# Fitting a minibinder to serine acetyltransferase

A lone tryptophan, the only one in the target chain, lies on a largely helical surface of serine acetyltransferase, an enzyme of cysteine biosynthesis. A 63-residue minibinder is modelled against this surface. All structures here are computed, as are the verdicts on binding drawn from them, and nothing is measured.

Target sequence: MFRRMKEDIEVVFEQDPAARSHFEVILTYSGLHAIWAHRVAHFLFKRKMFFLARTVSQISRFFTGIEIHPGAKIGRRFFIDHGMGVVIGETCEIGDNVTVFQGVTLGGTGKEKGKRHPTVKDNALIASGAKVLGSITIGENSKVGAGSVVLQDVPPNSTVVGIPGRVVIQDGVKVRNTKDLNHRDLPDPVSDKIRELENEIKSLKEELQKKEGAKDNAHSHI

Starting binder: HSSSSSSRESVARVAEMFLRLLESGEDITDDELDEMLDEAMSSGDGFGRFIALAIVAEAIIER

Predicted starting complex, target first:
Amino acid sequence: MFRRMKEDIEVVFEQDPAARSHFEVILTYSGLHAIWAHRVAHFLFKRKMFFLARTVSQISRFFTGIEIHPGAKIGRRFFIDHGMGVVIGETCEIGDNVTVFQGVTLGGTGKEKGKRHPTVKDNALIASGAKVLGSITIGENSKVGAGSVVLQDVPPNSTVVGIPGRVVIQDGVKVRNTKDLNHRDLPDPVSDKIRELENEIKSLKEELQKKEGAKDNAHSHI
Amino acid sequence: HSSSSSSRESVARVAEMFLRLLESGEDITDDELDEMLDEAMSSGDGFGRFIALAIVAEAIIER
């Protein structure tokens, strides 16, 4: 009876040393309220009652500061700590025992259809303000450091930090990040991303010049 | 604020009923669910009503 709700309350006591009583937790923990409201919204969403599902989700966002799209699939023992500013996108898949702190975004990159939001495997922790973007996977037992921007898959049992996110611990061992060239050059994700963007800009400029060359039909037709 | 006091009292009653059911392990009856819903709807405070309705609605889904 009430197994999932009871389990959700138990997780709060396990994870938050400030939790004092069941009564206080039930009445004042907005992460808990958001999770329960989301299960209602998700139930409606699965029955294709999309407007009502989104309405429930938005009412919950108004009161909790936590936005969970009704389509998000969320496992057992999900814990949202503090919660303000959390955003969880439509195609997110969140496993069991996942913890998410305030300001976390599990979002899409905008061009994909279908699965376009992250998958977060069991026992992962996404620290405050982290942005996990795209149809990438955060492996089980992995941790994303506060304020990180993660754009690529994260292996299991790993810690990722930074902008852009880089694995700094894997399977309990610090990852070497520079000095040994026998494993191929270590990536510089900032330089790599800049180069990638420069190539995209070049391609777009070339496309624009082709459209300008077709002047009689205006370039907007392409 | 008398409406604020009333709303907090209504939410507290819903939470107390919910806690008793959790501790007992008993299934919620239709009468208990109706009582919890009536308490939730009697709230004059939107915040308290949201919390109470979230409890009641999730309890319905878990039945």

In the starting model, binder helix 1 lies along target Phe2, Phe23, Ile26 and Leu27. Binder helix 3 crosses the tryptophan, Trp36, and reaches target Phe43 and Phe63. Each trial mutates the best binder so far, called the incumbent, and is compared with it.

## Trial 1: L19A and G46A

What happens when Leu19 in helix 1 and Gly46 in helix 3 both become alanine?

Prediction: The pair is computed to be unfavorable, so the starting design remains the incumbent. Leu19 rests against target His22 and Ile26, which Ala19 only grazes. Ala46 gains contact with target Phe63, while binder Glu62 loses its backbone hydrogen bond to target Met5. Lost leucine packing is a plausible cause, but neither mutation is tested alone.

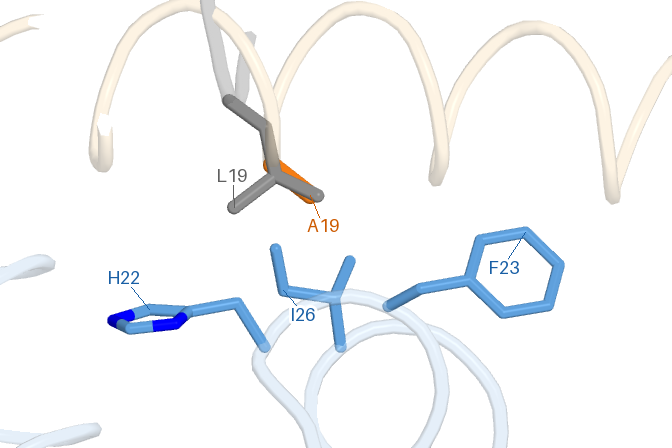
L19A beside target His22, Phe23 and Ile26, with the old side chain gray, the new one orange and target residues blue. Dashes in these pictures mark polar contacts in a single prediction; the text counts only contacts that most of the models share.

## Trial 2: F50M

How does methionine fare in place of Phe50 in helix 3?

Prediction: F50M is predicted to destabilize the complex greatly and is dropped. Phe50 nestles among target His33, Ala37, Ile59, Ser60, Phe63 and Thr64. The mutant cannot be placed reliably, so its contacts are unknown. A flexible chain may be a poor substitute for a broad, rigid ring here.

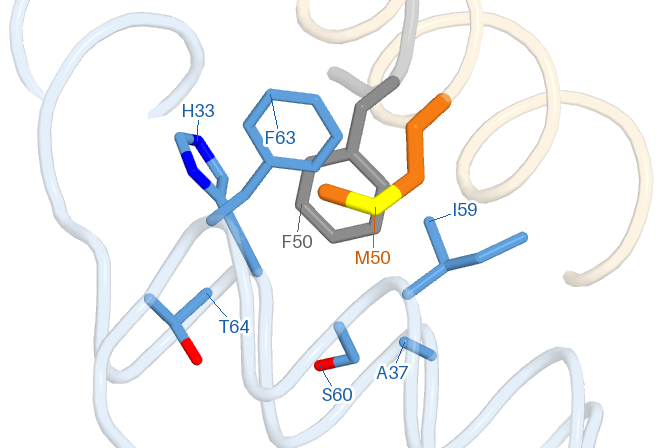
F50M with target His33, Ala37, Ile59, Ser60, Phe63 and Thr64.

## Trial 3: I51L and A54V

What follows from leucine at 51 and valine at 54, a turn apart in helix 3?

Prediction: Together they are predicted to stabilize the complex, giving a new incumbent. Leu51 keeps the isoleucine's partners, target Leu27 and His33. Ala54 hardly reaches target Trp36, whereas Val54 presses against it and Ala37. Filling that space may help, though the credit cannot be divided, and nearby contacts also shift: binder Phe47 gains target His33 as Phe50 loses it.

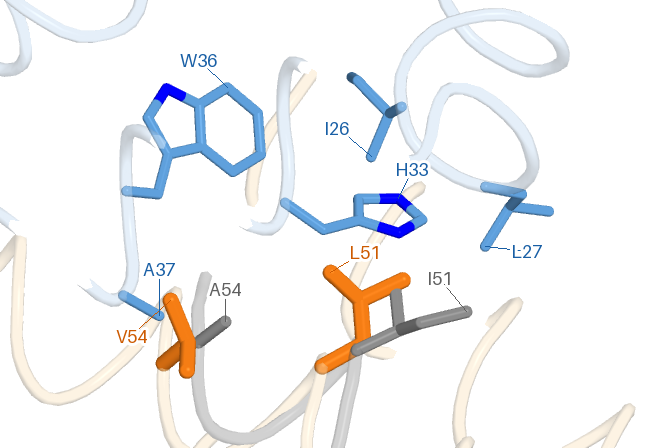
I51L and A54V near target Leu27, His33, Trp36 and Ala37.

## Trial 4: F47I

What does isoleucine do in place of Phe47 in helix 3?

Prediction: The mutation is computed to be unfavorable, and Phe47 stays. The ring spans target His33 and Phe63, while isoleucine retains only Phe63. The shorter, branched side chain seems unable to bridge the two aromatic residues.

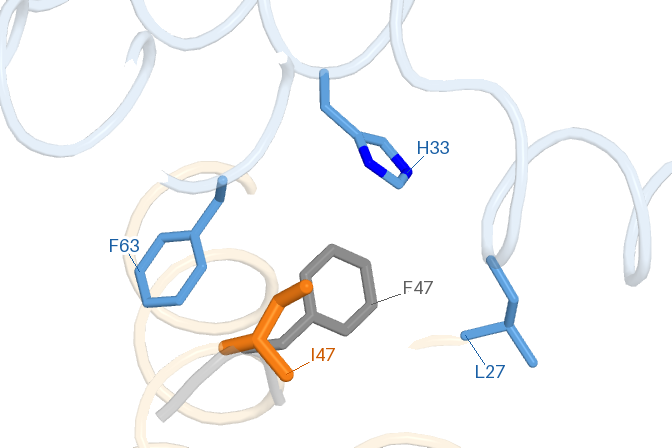
F47I with target Leu27, His33 and Phe63.

## Trial 5: E58M

What is the effect of exchanging charged Glu58 in helix 3 for methionine?

Prediction: E58M is computed to be favorable and joins the incumbent. Glu58 touches target Met5 and Trp36 and forms a salt bridge with Arg39. Met58 gives up the bridge and Trp36, but still lies against Met5 and Arg39 and adds Val40. In such nonpolar surroundings, stripping water from a carboxylate may cost more than the salt bridge repays.

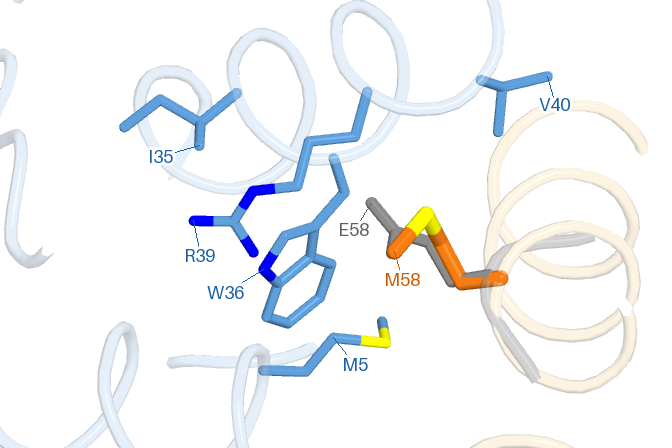
E58M among target Met5, Trp36, Arg39 and Val40.

## Trial 6: A12R

How does the interface respond to arginine at Ala12 in helix 1?

Prediction: Computed stability is about the same, so Ala12 is kept. Either residue only brushes target Phe23, and binder Ala15 loses contact with target Leu27 in the mutant. The arginine probably points toward solvent.

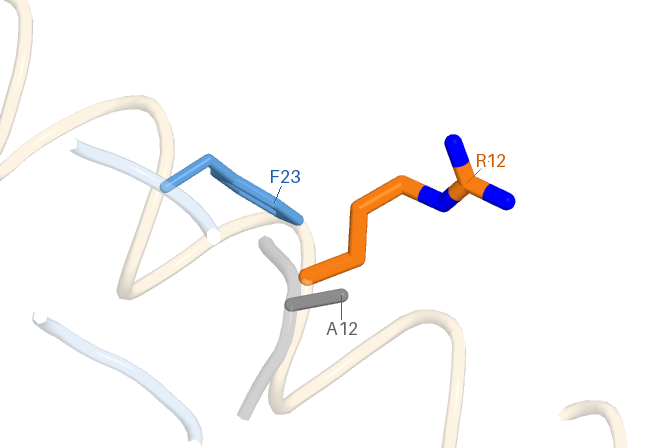
A12R beside target Phe23.

## Trial 7: I61V

What comes of shortening Ile61 in helix 3 to valine?

Prediction: This is predicted to destabilize the complex and is set aside. Ile61 contacts target Val40 and Phe43, but valine reaches only Phe43. A single extra carbon apparently helps cover this hydrophobic patch.

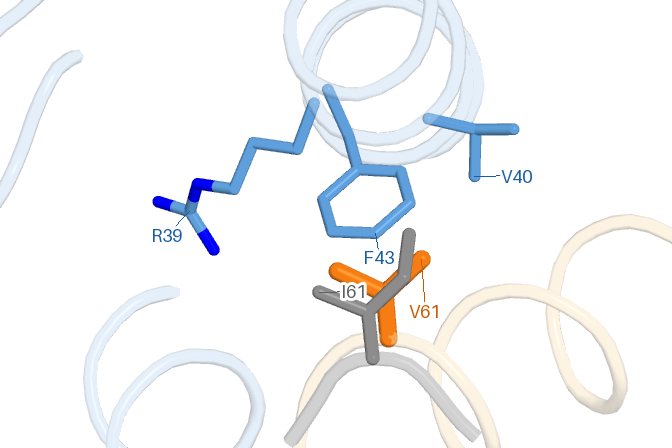
I61V with target Arg39, Val40 and Phe43.

## Trial 8: F18W

What happens when Phe18 in helix 1 becomes tryptophan?

Prediction: F18W is computed to be strongly unfavorable, and the incumbent stands. Phe18 sits among target Phe2, Met5, Ile26 and Trp36. Tryptophan keeps them all and adds Ile9, so the contacts do not explain the result. The larger ring may crowd the pocket or bury its polar NH without a partner.

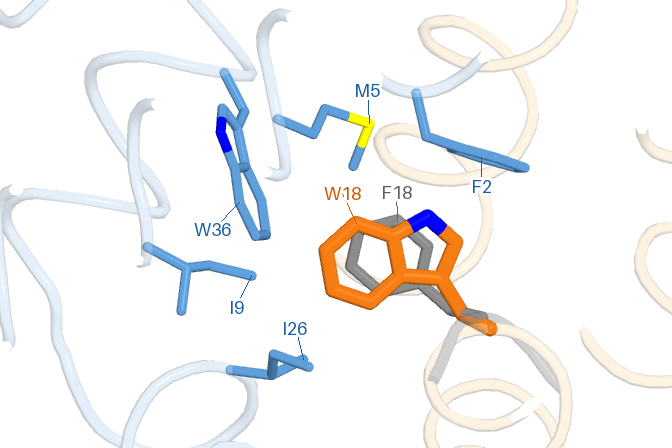
F18W among target Phe2, Met5, Ile9, Ile26 and Trp36.

## Trial 9: L21F

How does phenylalanine compare with Leu21 in helix 1?

Prediction: The ring is predicted to destabilize the complex, so Leu21 remains. Both side chains lean on target Phe2, leaving no clear explanation in the contacts. An aromatic neighbor does not necessarily call for an aromatic partner.

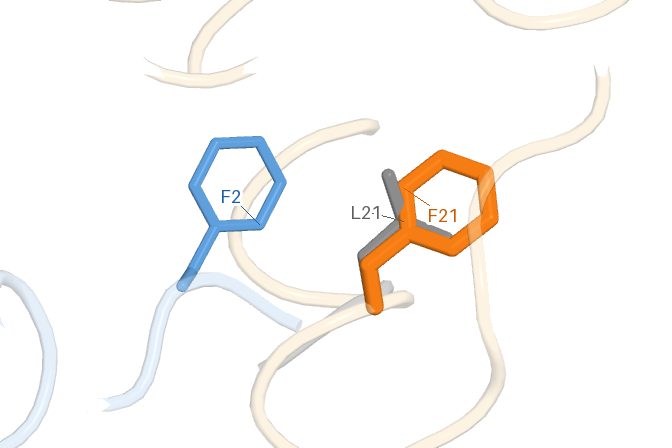
L21F beside target Phe2.

## Trial 10: F18Y and I55F

What results from tyrosine at 18 in helix 1 together with phenylalanine at 55 in helix 3?

Prediction: The combination is computed to be highly unfavorable and is discarded. Tyr18 keeps target Phe2 and Met5 but loses Ile26 and Trp36. Position 55 leaves target Phe2 for Met5, Ile26 and Trp36. The rings may compete for one space, or the hydroxyl may suit it poorly; this trial cannot separate the two.

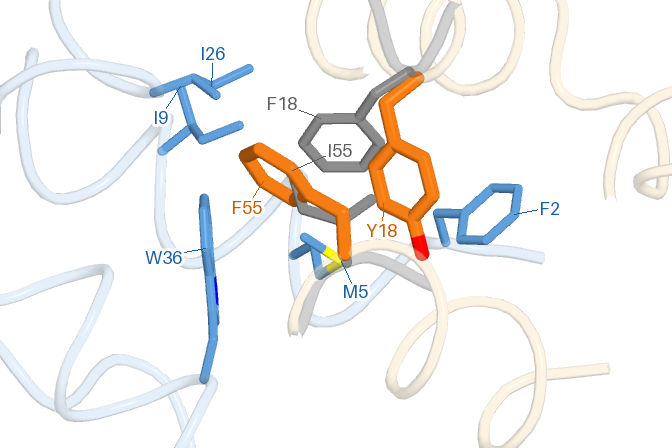
F18Y and I55F with target Phe2, Met5, Ile9, Ile26 and Trp36.

## Trial 11: A15I

What does isoleucine do in place of Ala15 in helix 1?

Prediction: A15I is predicted to stabilize the complex and is carried forward. Ala15 touches target Phe23 and Leu27, and isoleucine extends that contact to Ile26. Binder Ala12 also settles against target Phe23, and binder Ile28 against Met1. The larger side chain likely fills a hydrophobic hollow that alanine leaves partly empty.

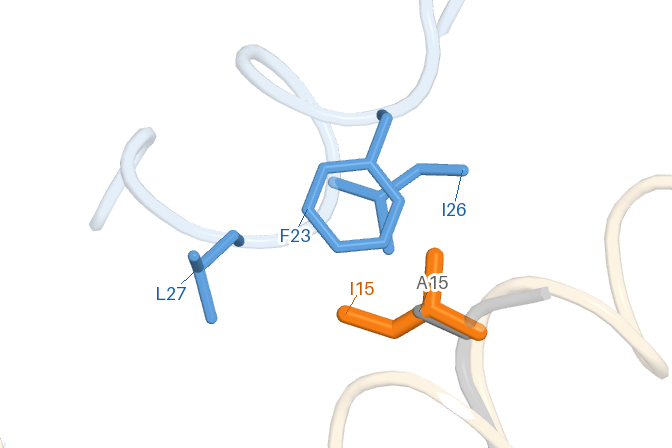
A15I against target Phe23, Ile26 and Leu27.

## Trial 12: A59L

What is the effect of leucine at Ala59 in helix 3?

Prediction: The mutation is computed to be roughly neutral and is not adopted. Both residues contact target Phe2. Binder Ile28 gains Phe2 while Phe18 loses it, among other exchanges, so the added bulk appears to rearrange packing without improving it.

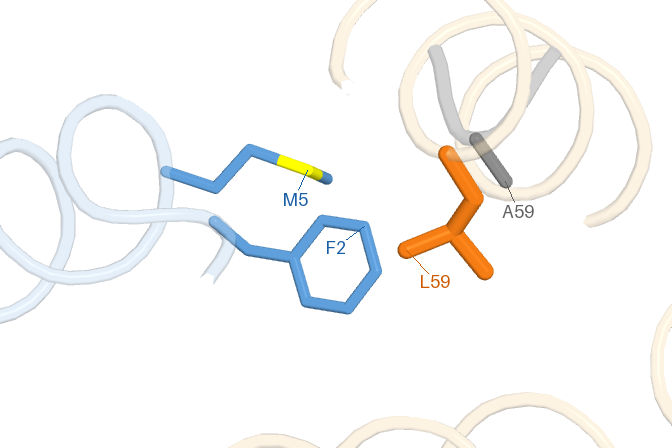
A59L near target Phe2 and Met5.

## Trial 13: A12R

What does arginine at 12 do with Ile15 now a turn away?

Prediction: Predicted stability is again essentially unchanged, and the incumbent holds. Alanine and arginine both now rest on target Phe23, a ring that offers no negative charge for arginine to pair with.

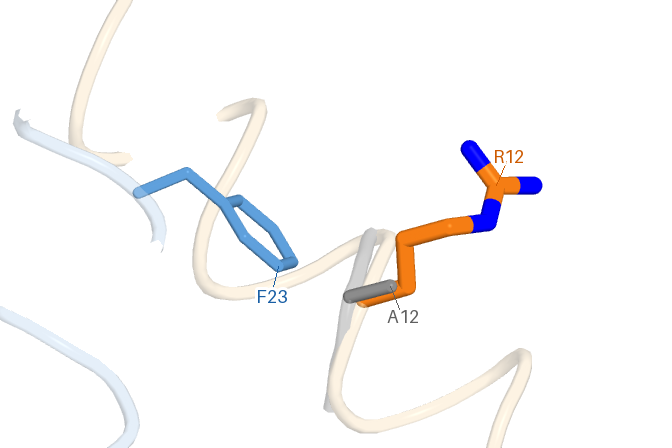
A12R next to target Phe23.

## Trial 14: G25F and E26D

What happens when binder loop residues Gly25 and Glu26 become phenylalanine and aspartate?

Prediction: These mutations are predicted to destabilize the complex and are left behind. Gly25 makes a backbone-to-backbone hydrogen bond with target Met1, whereas Phe25 has no lasting target contact. Position 26 skims Met1 either way. The loop may need glycine's conformational freedom, although the aspartate could contribute.

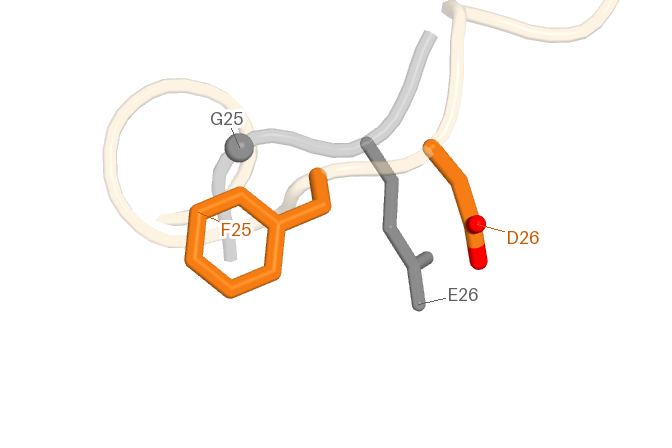
G25F and E26D, with no target residue close enough to be drawn.

## Trial 15: G46P and A59L

How does proline at 46 combine with leucine at 59 in helix 3?

Prediction: The pair makes little computed difference, so neither is kept. Pro46 meets target Phe63, which glycine scarcely touches. Leu59, like alanine, contacts target Phe2, but binder Phe18, Leu21 and Leu22 lose that ring as Ile28 gains it. Gains and losses may cancel.

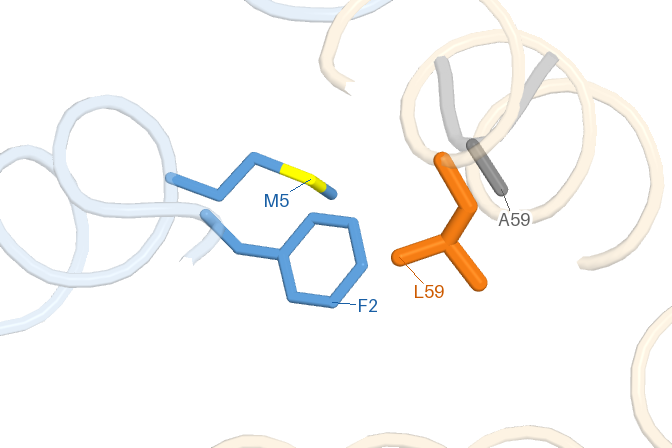
A59L with target Phe2 and Met5.

## Trial 16: V11G

What follows from replacing Val11 in helix 1 with glycine?

Prediction: V11G is computed to be unfavorable, and valine stays. Its faint contact with target Leu27 disappears, as does the hydrogen bond from binder Gly25 to target Met1. Since valine contributes so little direct contact, the cost may come from glycine loosening the helix.

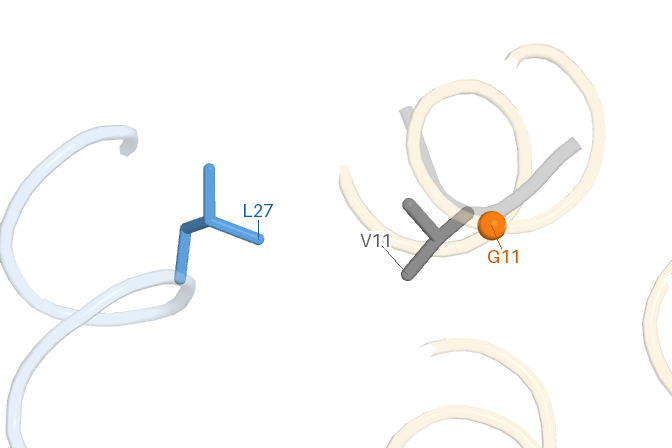
V11G near target Leu27.

## Trial 17: G46P

What does proline do on its own at Gly46 in helix 3?

Prediction: Predicted stability scarcely moves, and the incumbent is retained. Proline again turns a glancing touch on target Phe63 into packing, which suggests that extra contact here is worth little.

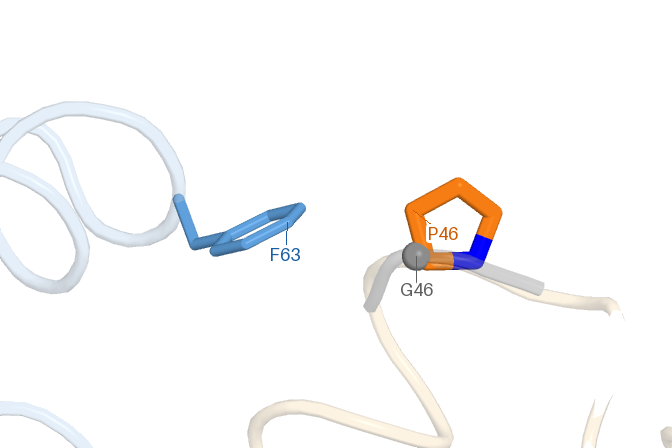
G46P beside target Phe63.

## What this target wants from a binder

The best design comes from trial 11 and carries A15I, I51L, A54V and E58M. Its modelled interface is confident, and it is predicted to form a far more stable complex than the starting design.

Final binder: HSSSSSSRESVARVIEMFLRLLESGEDITDDELDEMLDEAMSSGDGFGRFLALVIVAMAIIER

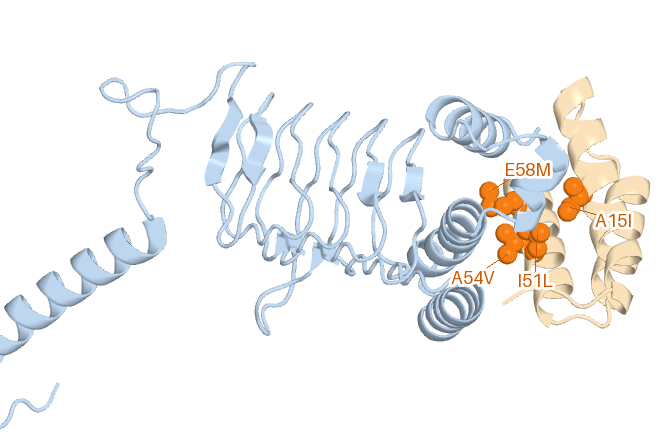
The whole final complex, with the target pale blue, the binder pale orange and side chains that differ from the start as orange spheres.

The predictions favor closely fitted hydrophobic side chains on both contacting helices. In helix 1, they favor Ile15 against target Phe23, Ile26 and Leu27, Phe18 between target Phe2 and Trp36, and Leu21 on target Phe2. Leu19 and loop Gly25 also look worth keeping, though each is changed only in a pair.

In helix 3, the models prefer aromatic rings at 47 and 50 around target Phe63, and the Leu51 and Val54 pair over target His33 and Trp36. Near target Val40, they favor methionine over glutamate at 58 and isoleucine over valine at 61.

The predictions argue against a bigger ring at 18, a ring at 21, smaller or more flexible replacements at 47, 50 and 61, and glycine at 11. Arginine at 12, proline at 46 and leucine at 59 bring no computed benefit. Added bulk appears to pay only where the target leaves room for it.